# Reshaping a minibinder along a strand of an RND transporter

The binder covers an exposed beta strand of its target, together with the adjoining loops and a neighboring helical surface. That target comes from the permease subunit of a gammaproteobacterial efflux RND transporter. The 82-residue minibinder pairs its first strand with the target's through backbone hydrogen bonds. All structures and outcomes here are computational predictions, and none has been measured.

Target sequence: YFQLPLSEYPQVTPPTVQVTASYPGANPQVIADTVASPLEQAINGVEGMMYMQSQMSTDGKMVLTVSFEQHINADIAQIQVQNRVSQAEARLPEDVRRLGIT

Starting binder: SMEDDLVRVIIRIVLRAVDNVLNSKYDMVTLVFVLPSKSIARRVYKRVRKRIEEIKKEYNVDIKIEVNVRKRIIRIEIKKRN

Predicted structure:
């Protein structure tokens, strides 16, 4: 046979872009001040952004998630966020830059 | 109203972030919200700030809230209380 259409409705989720970084040995407040804040400032103003969340842990990890309006193209959103992250890279600690920002 | 809906959505996201700080590996969360206008940002900030003072009494977290009316941004910082 052939594939049957599913009776389930398509799931609609808003587009999001995730940015991760690591600052080994830094506590969450230091990560927030030296990594998350510069990234937030650079990403602010991207078209269609509704809100942004940064999560910091004691193991030195940071996860920043940018949420966009429903009509925003996810691929374009990712490119725009990546461009803003690149603009902020010089302001980040060397240890963070060396490990990379994904 | 739109203002009421924005306050409600922001508080829901804040409460989820509080839960993440208390019950997961993340010890600190920051939130940045973009608001539709400067006047809405000012009014929503005042109402959210008031609700945040209640949340700080109920949960063992420190919460800081700031507004930049010119950029229409509300920033909220949540971390575990010592």
């Amino acid at each position: 046979y052939f594939q049957l259409p599913l009776s389930e409705y398509p799931q609609v989720t808003p587009p999001t872009v995730q940015v991760t970084a690591s600052y080994p040995g830094a506590n969450p407040q230091v990560i927030a001040d030296t990594v998350a804040s510069p990234l937030e400032q650079a990403i602010n103003g991207v078209e269609g952004m509704m809100y942004m969340q940064s999560q910091m842990s004691t193991d030195g990890k940071m996860v920043l998630t940018v949420s966009f309006e429903q009509h925003i193209n996810a691929d374009i959103a990712q490119i725009q966020v990546q461009n803003r992250v690149s603009q902020a890279e010089a302001r980040l600690p060397e240890d963070v830059r060396r490990l990379g920002i994904t | 109203s739109m203002e009421d809906d924005l306050v409600r959505v922001i508080i829901r996201i804040v409460l989820r972030a509080v839960d993440n700080v208390l019950n997961s590996k993340y010890d600190m969360v920051t939130l940045v919200f973009v608001l539709p206008s400067k006047s809405i940002a000012r009014r929503v900030y005042k109402r959210v700030r008031k609700r945040i003072e209640e949340i700080k009494k109920e949960y063992n977290v420190d919460i800081k809230i700031e507004v930049n009316v010119r950029k229409r941004i509300i920033r909220i910082e949540i971390k575990k209380r010592n």

Substitutions are always in the binder, and each mutant is built on the running best and compared with it.

## 1. Positions 20 and 29

The first mutant changes N to S at position 20 and V to S at position 29. Helix residue N20 grazes target Q55, while strand residue V29 rests against target Q53 and Q55.

It scores above the starting design and becomes the running best. S20 hydrogen bonds to target Q55, and S29 to target Q53 and the S54 backbone. Small hydroxyl groups seem to suit this polar patch, though neither serine can be credited alone.

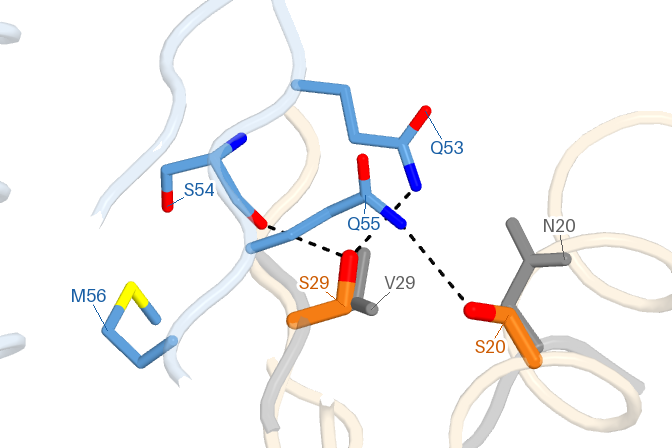
V29S and N20S beside target Q53, S54, Q55 and M56, with old side chains gray, new ones orange and target residues blue. Dashes in these pictures mark polar contacts in a single prediction; the text follows the consensus of the predictions, so the two can differ.

## 2. Positions 25 and 79

Next come K to T at position 25 and K to Y at position 79. Loop residue K25 lies against target S57 and forms a salt bridge with D59. K79, on the third strand, hydrogen bonds to target Q29.

This mutant scores below the running best. Both polar interactions disappear, as does the binder's S20 bond to target Q55. New contacts from binder D27 apparently cannot compensate.

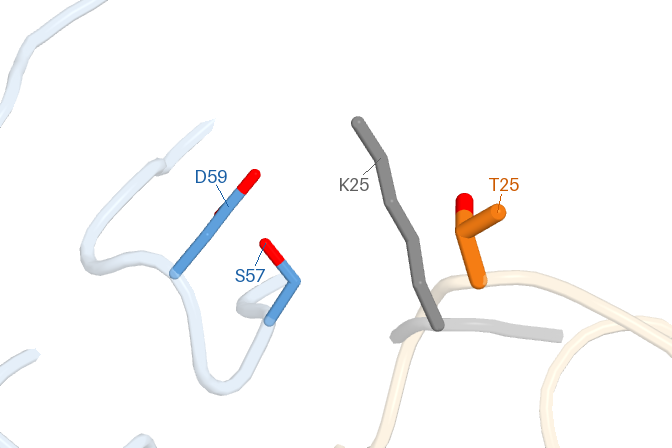
K25T with target S57 and D59.

## 3. Positions 31 and 79

This mutant pairs L to W at position 31 with K to E at position 79. L31, on the pairing strand, touches target Q53, and K79 bonds to target Q29.

It scores far below the running best. W31 reaches target Y51, but binder I13 loses that contact, and S20 and S29 each lose a hydrogen bond, suggesting that the bulky ring disturbs its neighbors. Binder E77 takes over the bond to target Q29.

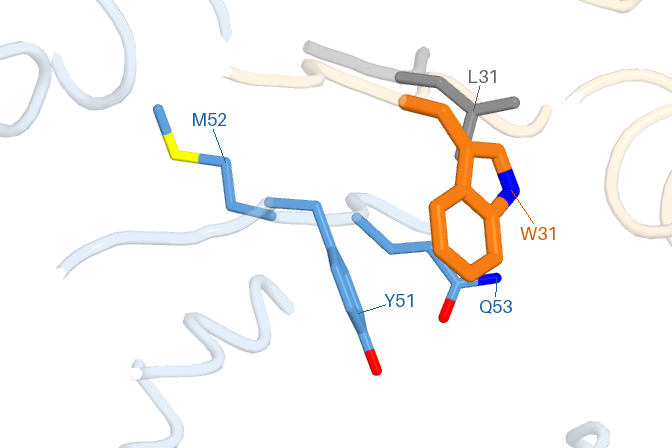
L31W with target Y51, M52 and Q53.

## 4. Positions 13 and 25

The substitutions are I to V at position 13, where the helix meets target Y51, and K to M at position 25, the partner of target D59.

The pair scores below the running best. V13 still touches target Y51, so the likelier cost is the salt bridge, which uncharged M25 cannot form.

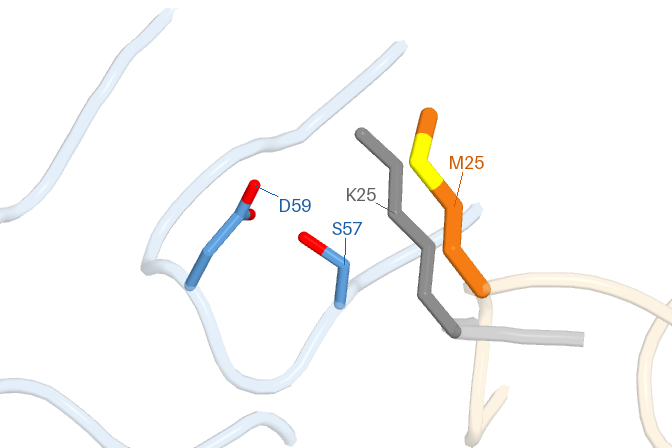
K25M with target S57 and D59.

## 5. Positions 20 and 26

S to N at position 20 restores the original residue, alongside Y to R at position 26. S20 bonds to target Q55, and loop residue Y26 covers target Q55, M56, S57 and V63.

The result scores below the running best. N20 only brushes target Q55, and R26 hardly reaches target M56. Losing either the hydrogen bond or the ring's broad packing could explain the drop.

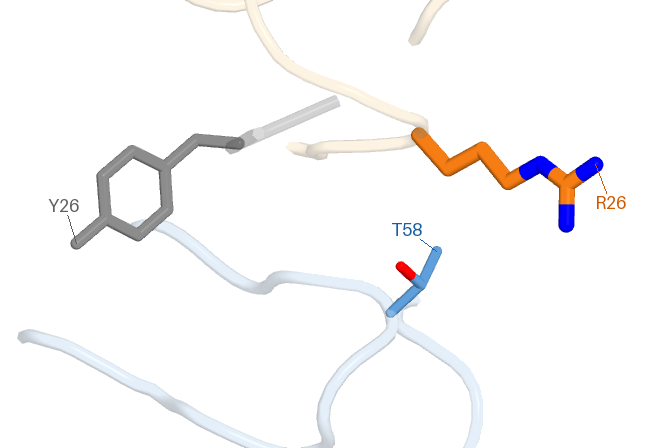
Y26R near target T58, with the old binder laid onto the new pose.

## 6. Positions 25 and 32

Here K to F at position 25 joins V to I at position 32. K25 pairs with target D59, while strand residue V32 contacts target M52.

Together they score below the running best. I32 keeps its contacts and adds one with target E40, so suspicion falls on the salt bridge that F25 gives up.

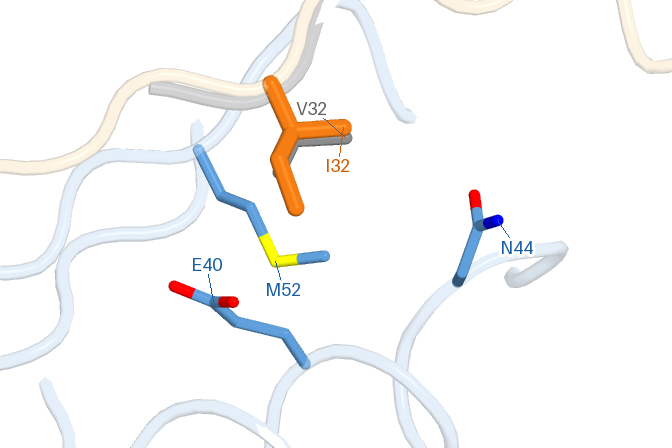
V32I with target E40, N44 and M52.

## 7. Positions 30 and 33

Two strand residues change: T to R at position 30 and F to D at position 33. T30 hydrogen bonds to target E40 and S54, and F33 leans on target Y51.

The mutant scores below the running best, even though R30 forms salt bridges with target D33 and E40. The binder's new aspartate is probably a poorer partner for target Y51 than a ring, and binder S20, Y26 and M28 each lose a contact.

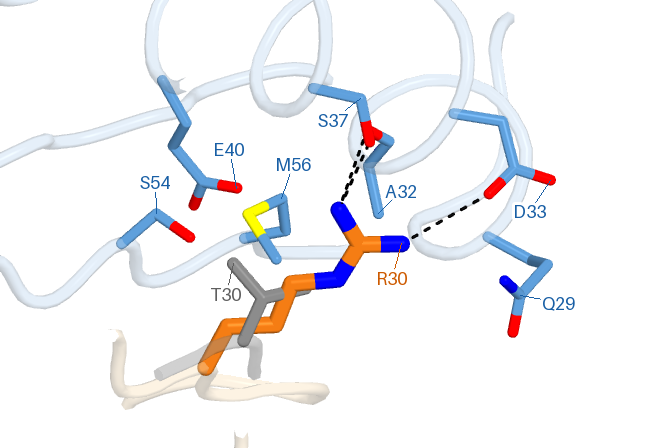
T30R with target A32, D33, S37, E40 and S54.

## 8. Positions 25 and 34

K to N at position 25 accompanies V to W at position 34. K25 bridges to target D59, and strand residue V34 meets target M50 through both packing and a backbone bond.

This combination scores below the running best. N25 loses the salt bridge, and W34 keeps only the backbone bond, perhaps because its ring is too large to settle there.

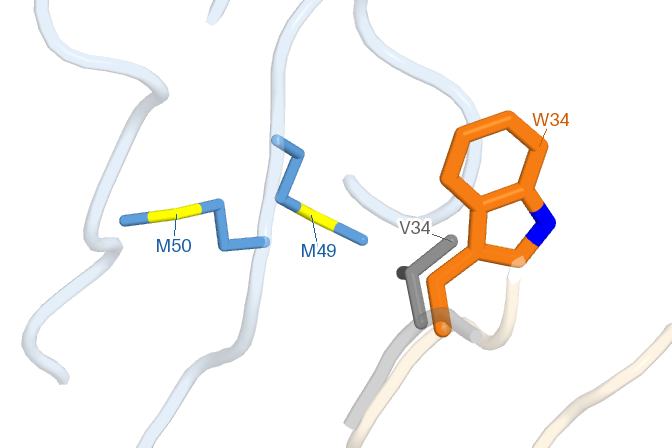
V34W with target M49 and M50.

## 9. Positions 26 and 34

The changes are Y to F at position 26 and V to L at position 34. Y26 spans target Q55, M56, S57 and V63, while V34 sits against target M50.

The mutant scores about level with the running best and is not carried forward. F26 preserves the tyrosine's contacts, suggesting that the hydroxyl is dispensable. L34 keeps the backbone bond and shifts its packing to target M49.

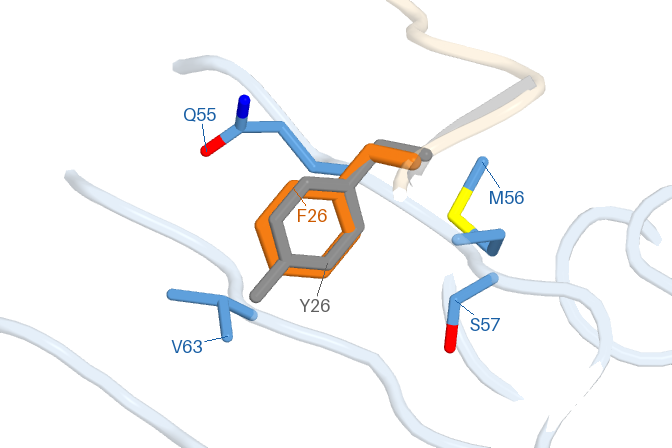
Y26F with target Q55, M56, S57 and V63.

## 10. Positions 28 and 32

This mutant carries M to W at position 28 and V to R at position 32. Strand residue M28 nestles among target P28, Q29, A32 and M56, and V32 touches target M52.

It falls far below the running best. W28 loses contact with target A32. R32 gains a salt bridge to target E40, but binder R75 loses its own, and K79 releases target Q29. The new arginine may simply displace an existing partner, while tryptophan may fit less well than flexible methionine.

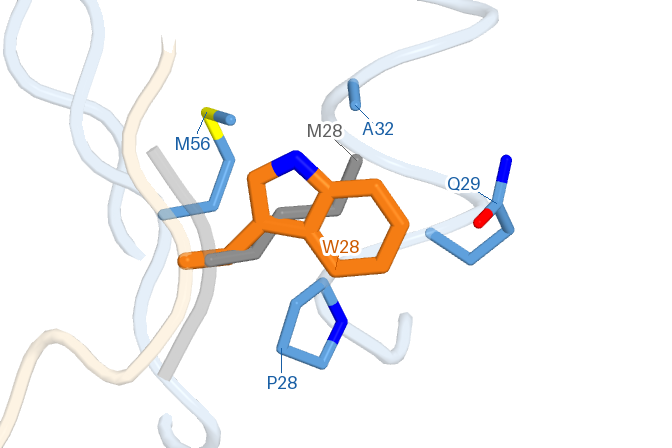
M28W with target P28, Q29, A32 and M56.

## 11. Positions 31 and 34

L to I at position 31 comes with V to F at position 34. The old side chains touch target Q53 and M50, respectively.

The design scores below the running best. I31 retains its contact, but F34 stops packing against target M50, as tryptophan did. An aromatic ring may be a poor fit at this end of the strand.

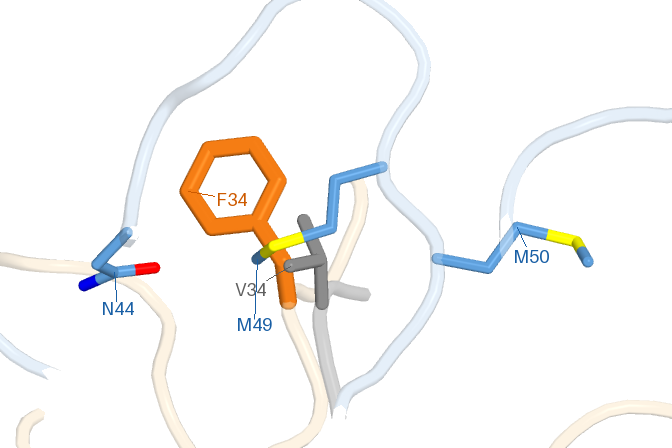
V34F with target N44, M49 and M50.

## 12. Positions 31 and 33

Now the substitutions are L to M at position 31, next to target Q53, and F to Y at position 33, next to target Y51.

This mutant scores far below the running best. Both new residues keep those partners, while S20 loses its bond to target Q55 and Y26 leaves target S57. The contacts do not explain so large a drop.

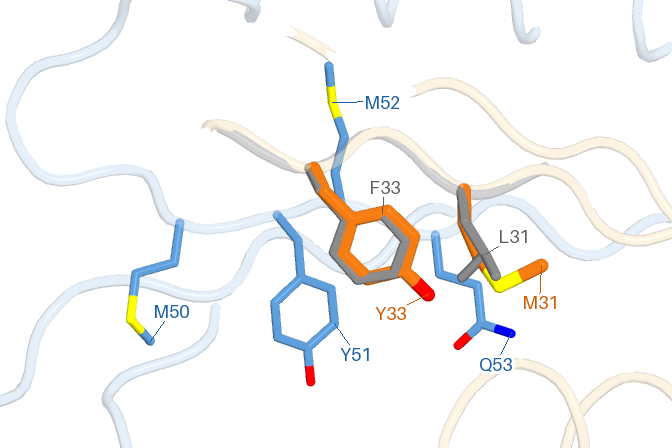
L31M and F33Y with target M50, Y51, M52 and Q53.

## 13. Positions 13 and 29

I to V at position 13 returns, with S to L at position 29. I13 touches target Y51, and S29 bonds to target Q53 and the S54 backbone.

The pair scores far below the running best. L29 lies against the target glutamines, but its side chain cannot hydrogen bond, and S20 loses its bond too. That polar loss probably matters, although V13 also draws away from target Y51.

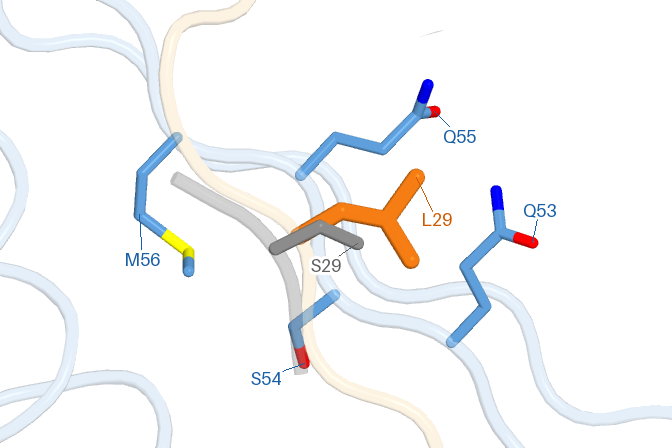
S29L with target Q53, S54, Q55 and M56.

## 14. Positions 25 and 26

The loop receives K to R at position 25 and Y to Q at position 26. K25 pairs with target D59, and Y26 covers target Q55 through S57 and V63.

These substitutions score below the running best. Despite its charge, R25 makes no salt bridge, and Q26 hydrogen bonds to target Q55 but abandons the rest of the patch. Both losses plausibly contribute.

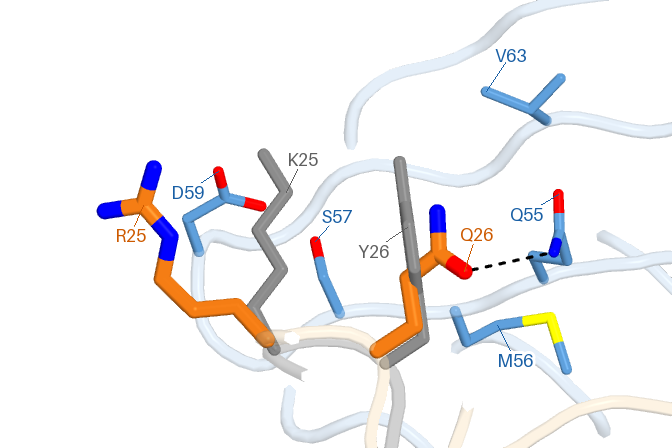
Y26Q and K25R with target Q55, M56, S57, D59 and V63.

## 15. Positions 30 and 69

T to V at position 30 is combined with V to P at position 69. The T30 hydroxyl bonds to target E40 and S54, whereas loop residue V69 has no lasting target contact.

The mutant scores above the running best and replaces it. V30 keeps only the backbone bond to target S54, P69 stays off the interface, and K25 gains a backbone bond to target T58. Valine may favor the strand, or proline may stiffen its loop, but the contacts leave the cause open.

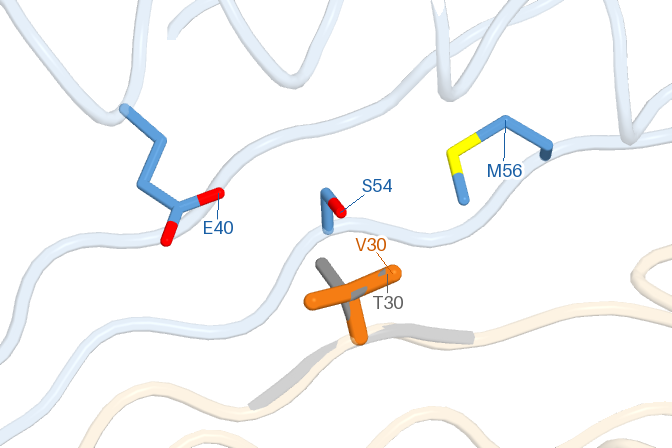
T30V with target E40, S54 and M56.

## 16. Positions 17 and 75

This mutant changes A to F at position 17 and R to F at position 75. Helix residue A17 skims target Q53, and R75, on the third strand, forms a salt bridge with target E40.

It scores far below the running best. F75 leaves the interface, and F17 presses against target Q53 and Q55, while S29 loses its bond to target Q53. The lost charge pair and crowding of the polar patch are both likely costs.

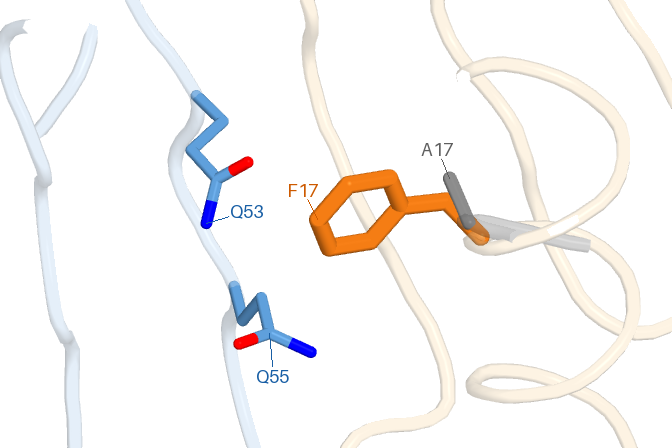
A17F with target Q53 and Q55.

## What this target wants from a binder

The overall best is mutant 15, which carries S20, S29, V30 and P69. It scores far above the starting design, and its interface is predicted with confidence.

Final binder: SMEDDLVRVIIRIVLRAVDSVLNSKYDMSVLVFVLPSKSIARRVYKRVRKRIEEIKKEYNVDIKIEVNPRKRIIRIEIKKRN

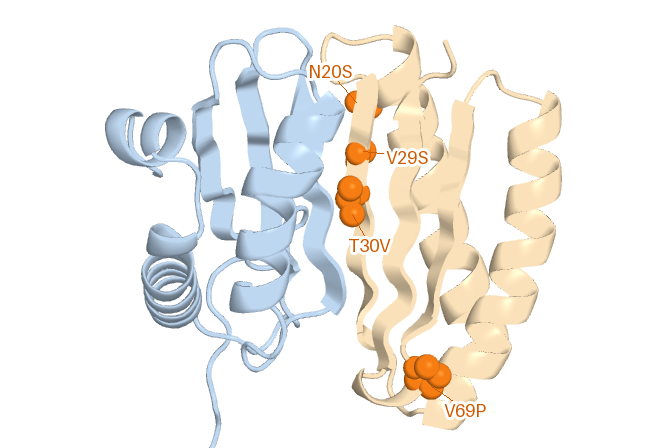
The final complex, with the target pale blue, the binder pale orange and side chains that differ from the start as orange spheres.

The predictions favor a binder strand, positions 27 to 34, whose backbone pairs with target M50 to M56. Since substitutions came in pairs, individual preferences remain inferences. Small hydrogen-bonding residues at positions 20 and 29 suit target Q55 and Q53. The loop favors lysine at 25 for target D59 and an aromatic ring at 26.

Binder I13, M28, L31, V32 and F33 supply packing, along with valine or leucine at 34, and valine is accepted at 30. R75 and K79 add polar links to target E40 and Q29. The predictions argue against removing those links, putting a hydrophobic residue at 29, or adding bulky rings at 17, 28, 31 or 34. Even conservative changes at 31 and 33 call for caution.